# Substitutions in a minibinder for a Paramecium TLDc domain-containing protein

The starting design is a 75-residue minibinder that lays its second strand and second helix against a largely β-stranded surface of a TLDc domain-containing protein from Paramecium.

Target sequence: MYLGSRDGLKAEYFWNKVNNKDNLLMVFKSKSGSIFGAYSPCKWDYSGSANKQDDTLSSFIFSQTHDQIYNLKENNKNQAIHCHINRGPSYGNYNDININGDFTDGYSELGCDYQFDRNNNKNYKTHLYGQEKPEIQECVIYQIQFN

Starting design: MKNRIFIIDGEKKFSKETLEKIEKILEEEKFKGNVEIKVVDIEDLTPEERKIVEEYLLIAVKIFARKIKEGKIKA

In silico complex, binder last:
Amino acid sequence: MYLGSRDGLKAEYFWNKVNNKDNLLMVFKSKSGSIFGAYSPCKWDYSGSANKQDDTLSSFIFSQTHDQIYNLKENNKNQAIHCHINRGPSYGNYNDININGDFTDGYSELGCDYQFDRNNNKNYKTHLYGQEKPEIQECVIYQIQFN
Amino acid sequence: MKNRIFIIDGEKKFSKETLEKIEKILEEEKFKGNVEIKVVDIEDLTPEERKIVEEYLLIAVKIFARKIKEGKIKA
Repeated sequence: MYLGSRDGLKAEYFWNKVNNKDNLLMVFKSKSGSIFGAYSPCKWDYSGSANKQDDTLSSFIFSQTHDQIYNLKENNKNQAIHCHINRGPSYGNYNDININGDFTDGYSELGCDYQFDRNNNKNYKTHLYGQEKPEIQECVIYQIQFN
Repeated sequence: MKNRIFIIDGEKKFSKETLEKIEKILEEEKFKGNVEIKVVDIEDLTPEERKIVEEYLLIAVKIFARKIKEGKIKA
């Protein structure tokens, strides 16, 4: 439904495609070459409440580069994703994946709302992107339907 | 119950090569069951853009096969 290199790596083009859509899987490639992504059943809606609740607890972040999956914490289900018209895709309450509207600036503090062992991985700010800033080079979004 | 491969929403289907890679991924993950992942808006892609979408799709298939097997996503 969205291809960043075709549609544009900016909040305007992102939201034109994803607003009011649910069950989205997003796959990103950062400038470092790291490939990562996330899934949420939540509806992406910039006009409602910014934080969206995932009652199914099926939201997750993943790293293809590290071959790891980071599940939404049960106590944090009320902030699975964060929607703001001027920002890119965000997972958690701005912490775990934070991509600004330009798809270059942002940060990641993996482990806030999604499970990540920070005690054994002190590099939680660079783990997902391979660097501190997302600097997204490609983004592909799929809408998932289950039988 | 048979494993299901992707159904593309639109007039175009995944390449035979991509479908074979999907089947291999499902076998490697020991996935059993039905999964239909519907890809929307693939029709307007150039051949190069389609390769990108199909490449990332293999990642999506692997991740979802693993998540469904764990029982955290209802299929």

None of these binders has been made or assayed; all structures and outcomes are computed.

The binder's strand runs beside the target's C-terminal residues, Ile144 to Asn147, and the following loop reaches target Met1, Arg6 and Tyr142. Along the helix, binder Tyr56, Ile59, Ile63 and Phe64 cover a mostly hydrophobic patch, while Lys62, Arg66 and Lys67 meet polar target residues. Each candidate is built on, and compared with, the best design so far, called the parent.

## Glu36Ser

The model predicts that Glu36Ser strengthens the interface with the target. In the binder's strand, glutamate touches and hydrogen-bonds to target Asn147. Serine instead lies against target Gln145, and their backbones form a hydrogen bond. Better strand pairing may explain the gain, which comes even though binder Lys62 loses its polar contacts. This candidate becomes the parent.

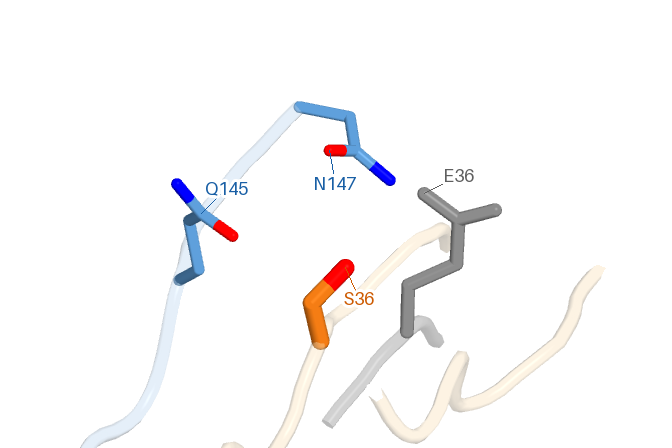
Glu36Ser near target Gln145 and Asn147, with the old side chain in gray, the new one in orange and target residues in blue. Here and below, any dashes link polar atoms that lie close in one sampled model; the description keeps to bonds found in a majority of the models.

## Asp44Glu and Arg66Ala

The variant with Asp44Glu and Arg66Ala behaves in the model as a binder equivalent to the parent. Loop position 44 only grazes target Arg6 with either acid. In the helix, alanine gives up the arginine's salt bridge to target Asp67 and its contact with Ile69, so that charge pair appears dispensable. Neither substitution is kept.

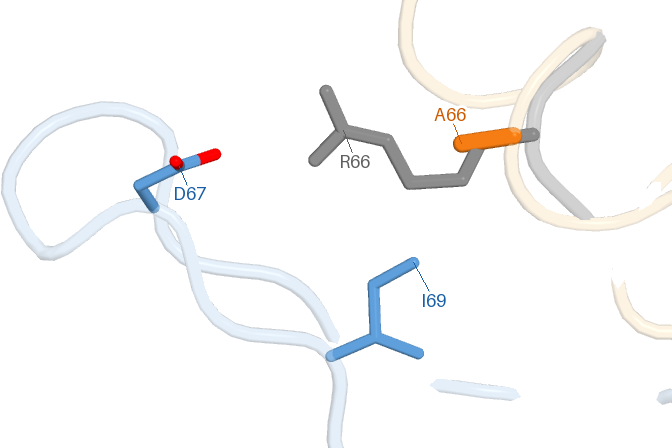
Arg66Ala beside target Asp67 and Ile69.

## Asp41Glu and Ile52Lys

Relative to the parent, Asp41Glu with Ile52Lys seems to leave predicted complex formation unaffected. In the loop, Glu41 loses the aspartate's hydrogen bond to target Arg6 and its salt bridges to Arg6 and Lys17. In the helix, Lys52 stays against target Glu138 and adds a salt bridge to it. The effects may cancel, or both may be small. The parent stands.

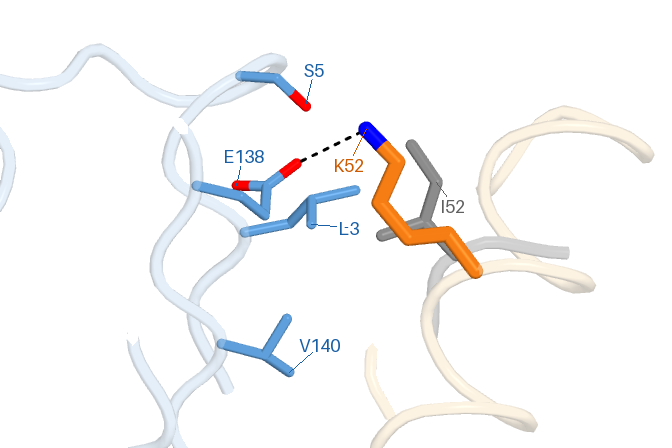
Ile52Lys with target Leu3, Ser5, Glu138 and Val140.

## Ile59Val and Ala75Tyr

The variant with Ile59Val and Ala75Tyr is expected to bind about as well as the parent. The shorter helix residue trades target Ile35 for Phe62 while staying against Gln64. At the binder's C-terminus, tyrosine rests on target Phe146, which alanine scarcely reaches. The added aromatic contact brings no net gain in this pairing, and both substitutions are dropped.

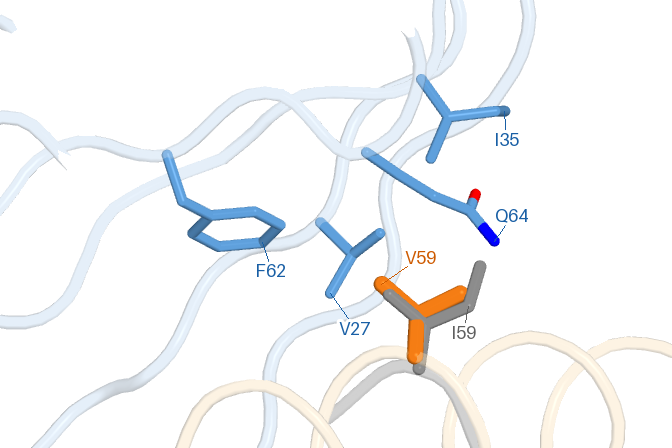
Ile59Val among target Val27, Ile35, Phe62 and Gln64.

## Val35Ser and Lys72Thr

According to the model, Val35Ser with Lys72Thr leaves the interface about as strong as before. Serine removes the strand's hydrophobic contact with target Phe146, and loop position 72 remains at the fringe, near target Leu57 and Ser58. A new hydrogen bond between binder Lys74 and target Ser58 may help compensate. The parent is unchanged.

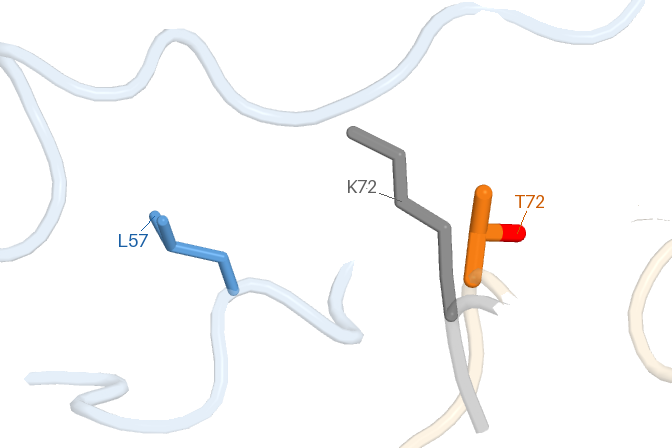
Lys72Thr near target Leu57.

## Lys67Val

Variant Lys67Val is modelled as a binder on a par with the parent. Valine preserves this helix position's contacts with target Phe60 and Ile69 but cannot make the lysine's hydrogen bond to Asn71. The nonpolar part of the side chain may therefore do much of the work here. Valine is not carried forward.

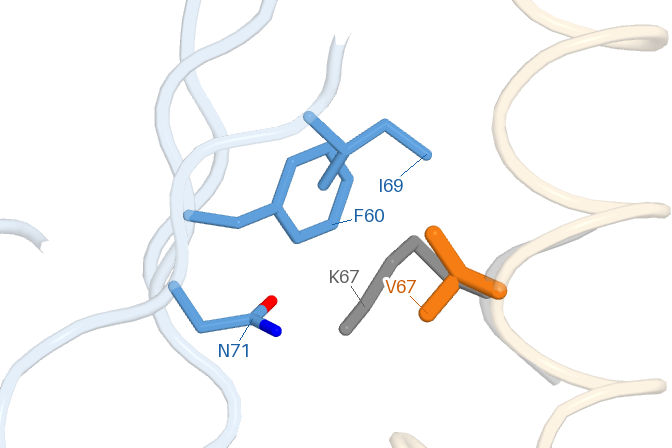
Lys67Val with target Phe60, Ile69 and Asn71.

## Val35Asn and Tyr56Asp

Relative to the parent, Val35Asn with Tyr56Asp is predicted to disfavor complex formation. In the strand, Asn35 only brushes target Phe146. In the helix, Asp56 still meets target Val27, Val140 and Tyr142 but loses Glu138. Replacing an aromatic ring with a carboxylate on a hydrophobic surface, close to another acid, is plausibly costly. The earlier tolerance of serine at 35 also points toward position 56, although neither substitution is tested alone. Both are discarded.

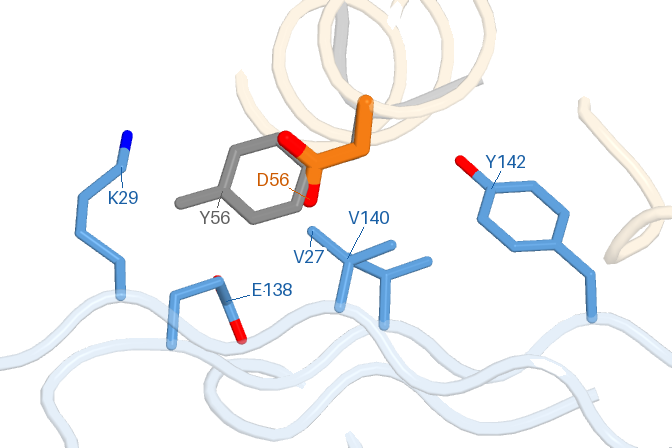
Tyr56Asp among target Val27, Lys29, Glu138, Val140 and Tyr142.

## Ile8Leu and Leu45Ile

The variant with Ile8Leu and Leu45Ile should, by prediction, bind as well as the parent. Both loop substitutions exchange one isomer for another. Position 8 stays marginal to target Gln145 and position 45 stays against target Arg6, so the target sees much the same surface. The parent is retained.

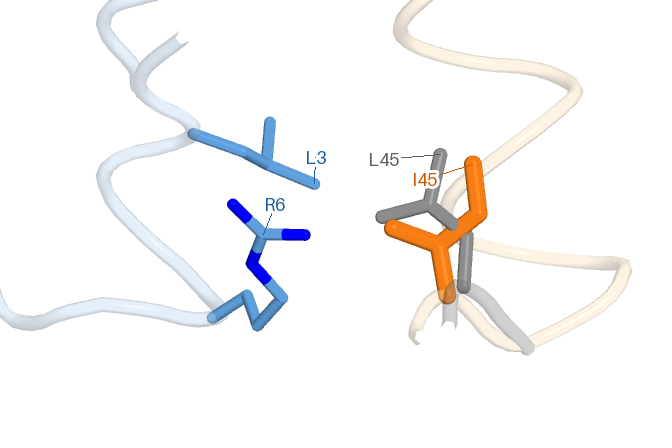
Leu45Ile beside target Leu3 and Arg6.

## Val40Ile and Phe64Met

The model finds the interface about equally strong with Val40Ile and Phe64Met. Loop residue 40 touches target Met1 either way. In the helix, methionine keeps target Tyr39 and Ile144, loses Phe146, and reaches Leu25 and Phe60. A flexible hydrophobic chain appears able to stand in for the ring, but neither substitution is adopted.

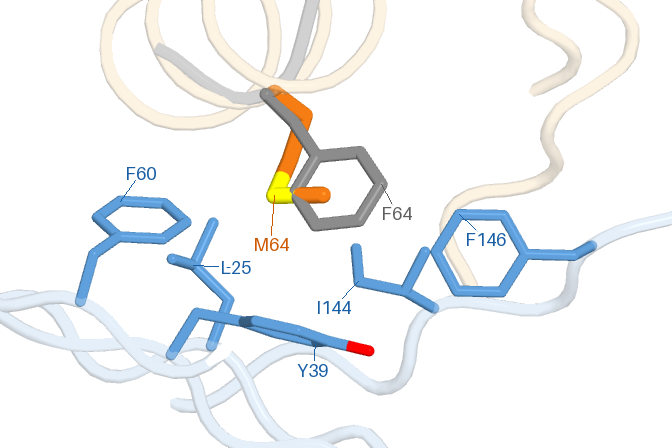
Phe64Met among target Leu25, Tyr39, Phe60, Ile144 and Phe146.

## Phe64Leu and Lys72Asn

The variant with Phe64Leu and Lys72Asn behaves computationally like the parent. Leu64 holds target Ile144 and gains Leu25, while giving up Tyr39 and Phe146. In the loop, Asn72 remains peripheral. This again suggests that position 64 need not be aromatic. The parent stays.

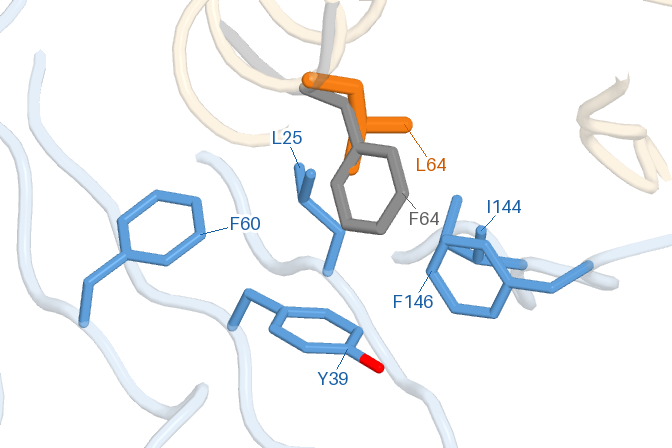
Phe64Leu with target Leu25, Tyr39, Phe60, Ile144 and Phe146.

## Leu45Trp and Lys72Thr

Compared with the parent, Leu45Trp with Lys72Thr appears to make little difference to modelled complex formation. Tryptophan leans on target Arg6 as leucine does, finding no new partner despite its size, and Thr72 hardly reaches the target. Both loop positions seem permissive, and neither substitution is kept.

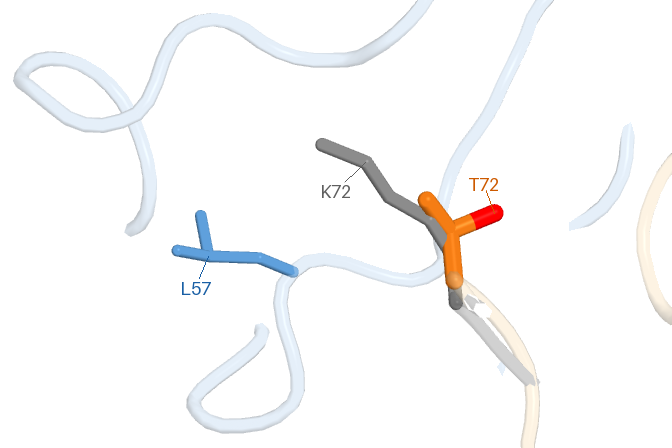
Lys72Thr alongside target Leu57.

## Lys74Arg

The Lys74Arg variant is expected to bind as tightly as the parent. Either residue in the binder's tail only skims target Phe146, so the exchange preserves the charge and adds no contact. Lysine stays.

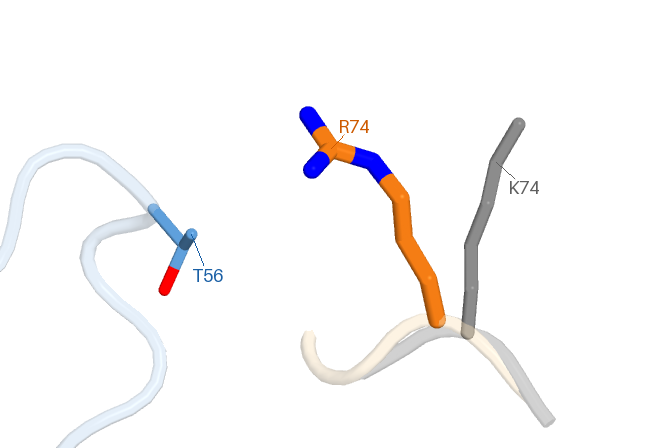
Lys74Arg with target Thr56.

## Val40Ile

The model says that Val40Ile on its own leaves the interface intact. The loop residue still rests against target Met1, and the extra carbon finds no further partner. Binder Ala75 gains contact with target Phe146 without an evident benefit. The parent is unchanged.

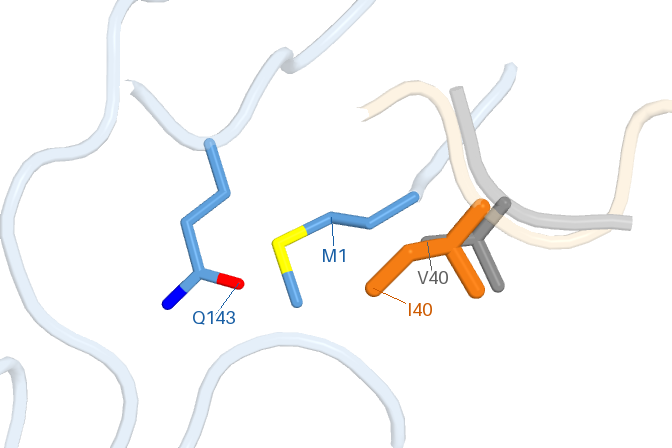
Val40Ile near target Met1 and Gln143.

## Glu70Gln

Variant Glu70Gln is predicted to behave as an equivalent binder. Glutamate at this helix position lies just within reach of target Ile69 and Asn71, and glutamine only of Ile69. With so little contact, the charge probably matters little. The substitution is not kept.

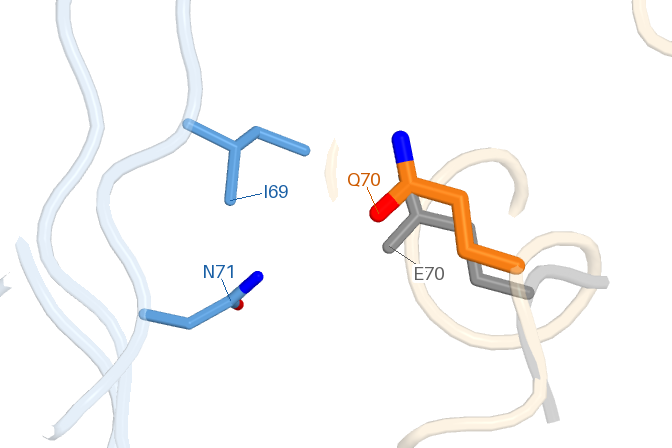
Glu70Gln beside target Ile69 and Asn71.

## Lys67Arg and Lys69Arg

Relative to the parent, Lys67Arg with Lys69Arg is predicted to favor complex formation. Binder Arg67 repeats the lysine's contacts with target Phe60 and Ile69 and its hydrogen bond to Asn71, while binder position 69, also in the helix, has no lasting target contact before or after. Nearby, binder Ile63 gains target Ile69 and binder Phe64 gains target Leu25, but other contacts lapse. The contacts do not clearly explain the gain, and neither arginine can be credited alone. Both enter the new parent.

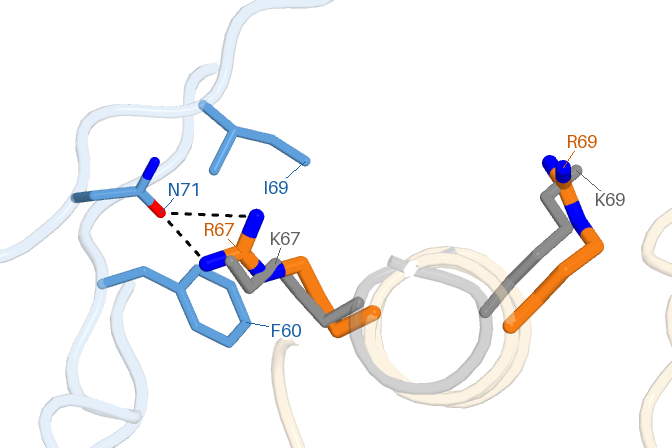
Lys67Arg and Lys69Arg with target Phe60, Ile69 and Asn71.

## Val40Pro and Leu57Thr

The variant with Val40Pro and Leu57Thr is expected to bind more tightly than the parent. Proline moves the loop's contact from target Met1 to Leu3 and Val140. In the helix, threonine keeps the leucine's contact and backbone hydrogen bond with target Tyr142 and adds a further hydrogen bond to that residue, although binder Tyr56 no longer rests against it. A stiffer loop and a polar partner for the tyrosine could each help, but their shares cannot be separated. This candidate becomes the parent.

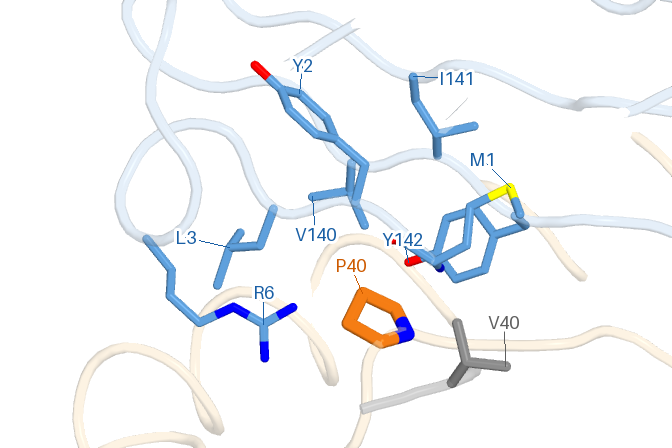
Val40Pro amid target residues including Met1, Leu3, Val140 and Tyr142.

## Ile37Val and Phe64Leu

In the model, Ile37Val with Phe64Leu leaves the strength of the interface about the same. Valine keeps the strand's contacts with target Tyr142 and Ile144. Leu64 retains only target Ile144, losing Leu25, Tyr39 and Phe146. Binder Ile68 now reaches target Phe146, and binder Val39 pairs its backbone with target Met1, which may offset the loss. Neither substitution is adopted.

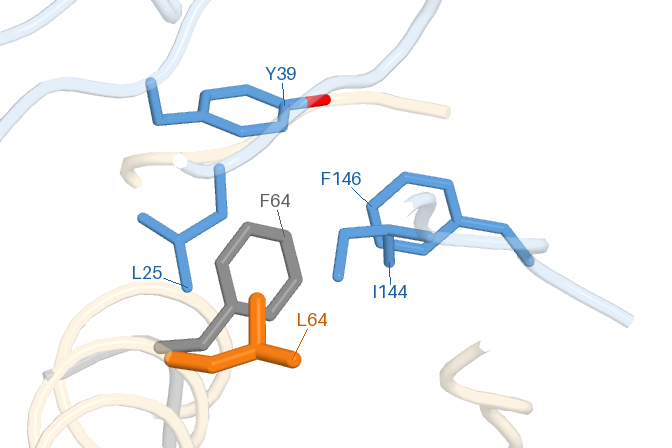
Phe64Leu among target Leu25, Tyr39, Ile144 and Phe146.

## Ile52Ser

Variant Ile52Ser is computed to be a binder comparable to the parent. Serine loses this helix position's contact with target Glu138, and binder Glu49 comes away from target Leu3 and Arg6, while binder Leu45 picks up target Leu3. Together with the earlier lysine, this suggests that position 52 contributes little. The parent is retained.

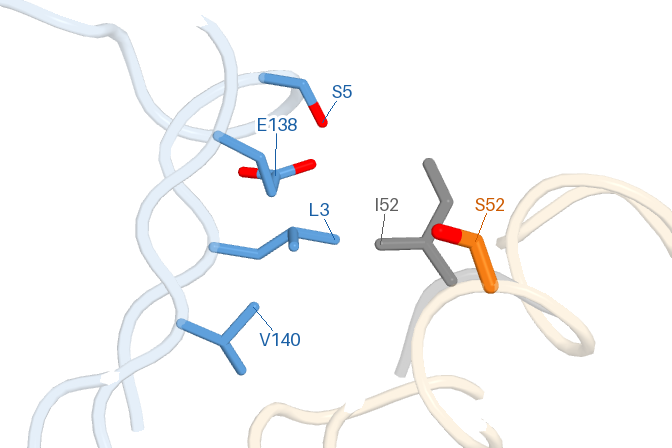
Ile52Ser with target Leu3, Ser5, Glu138 and Val140.

## The final design and what the target wants

The best design carries Glu36Ser, Val40Pro, Leu57Thr, Lys67Arg and Lys69Arg. It is predicted to be a far better binder than the starting design, and its interface is modelled with confidence.

Final design: MKNRIFIIDGEKKFSKETLEKIEKILEEEKFKGNVSIKVPDIEDLTPEERKIVEEYTLIAVKIFARRIREGKIKA

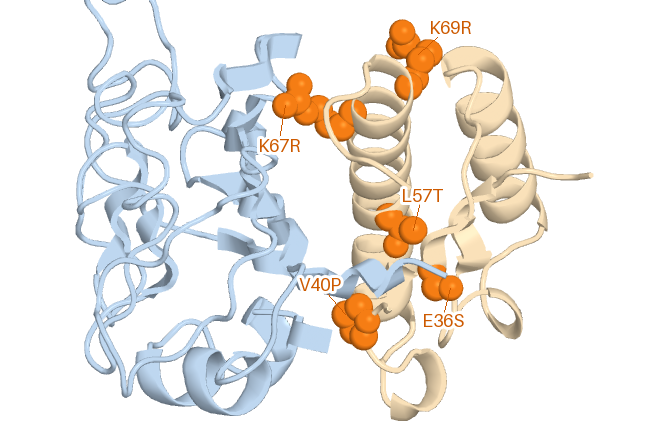
The whole final complex, with the target in pale blue, the binder in pale orange and the side chains that differ from the start as orange spheres.

The predictions favor a binder strand paired with the target's C-terminal stretch, with the backbones of binder Asn34, Ser36 and Lys38 bonded to target Asn147, Gln145 and Gln143, respectively. Serine is preferred to glutamate at 36, the only gain traced to a single substitution, and either isoleucine or valine suits 37. Proline at 40 and threonine at 57 are favored as a pair, the first against target Leu3 and Val140 and the second hydrogen-bonded to target Tyr142.

Along the helix, the favored design covers the target's nonpolar surface. Binder Tyr56 lies over target Val27 and Val140, and binder Ile63, never varied here, over target Leu25, Phe60, Phe62 and Ile69. Position 64 accepts phenylalanine, methionine or leucine, all of which reach target Ile144. Position 67 suits a side chain that can lie against target Phe60 and Ile69, with arginines at binder 67 and 69 jointly preferred to lysines.

The substitutions tried at binder 8, 44, 45, 52, 70, 72, 74 and 75 offer no predicted gain, and the salt bridge from 66 seems optional. The combination to avoid is Asn35 with Asp56, most likely because it puts an acid where the target offers hydrophobic surface beside a negative charge of its own.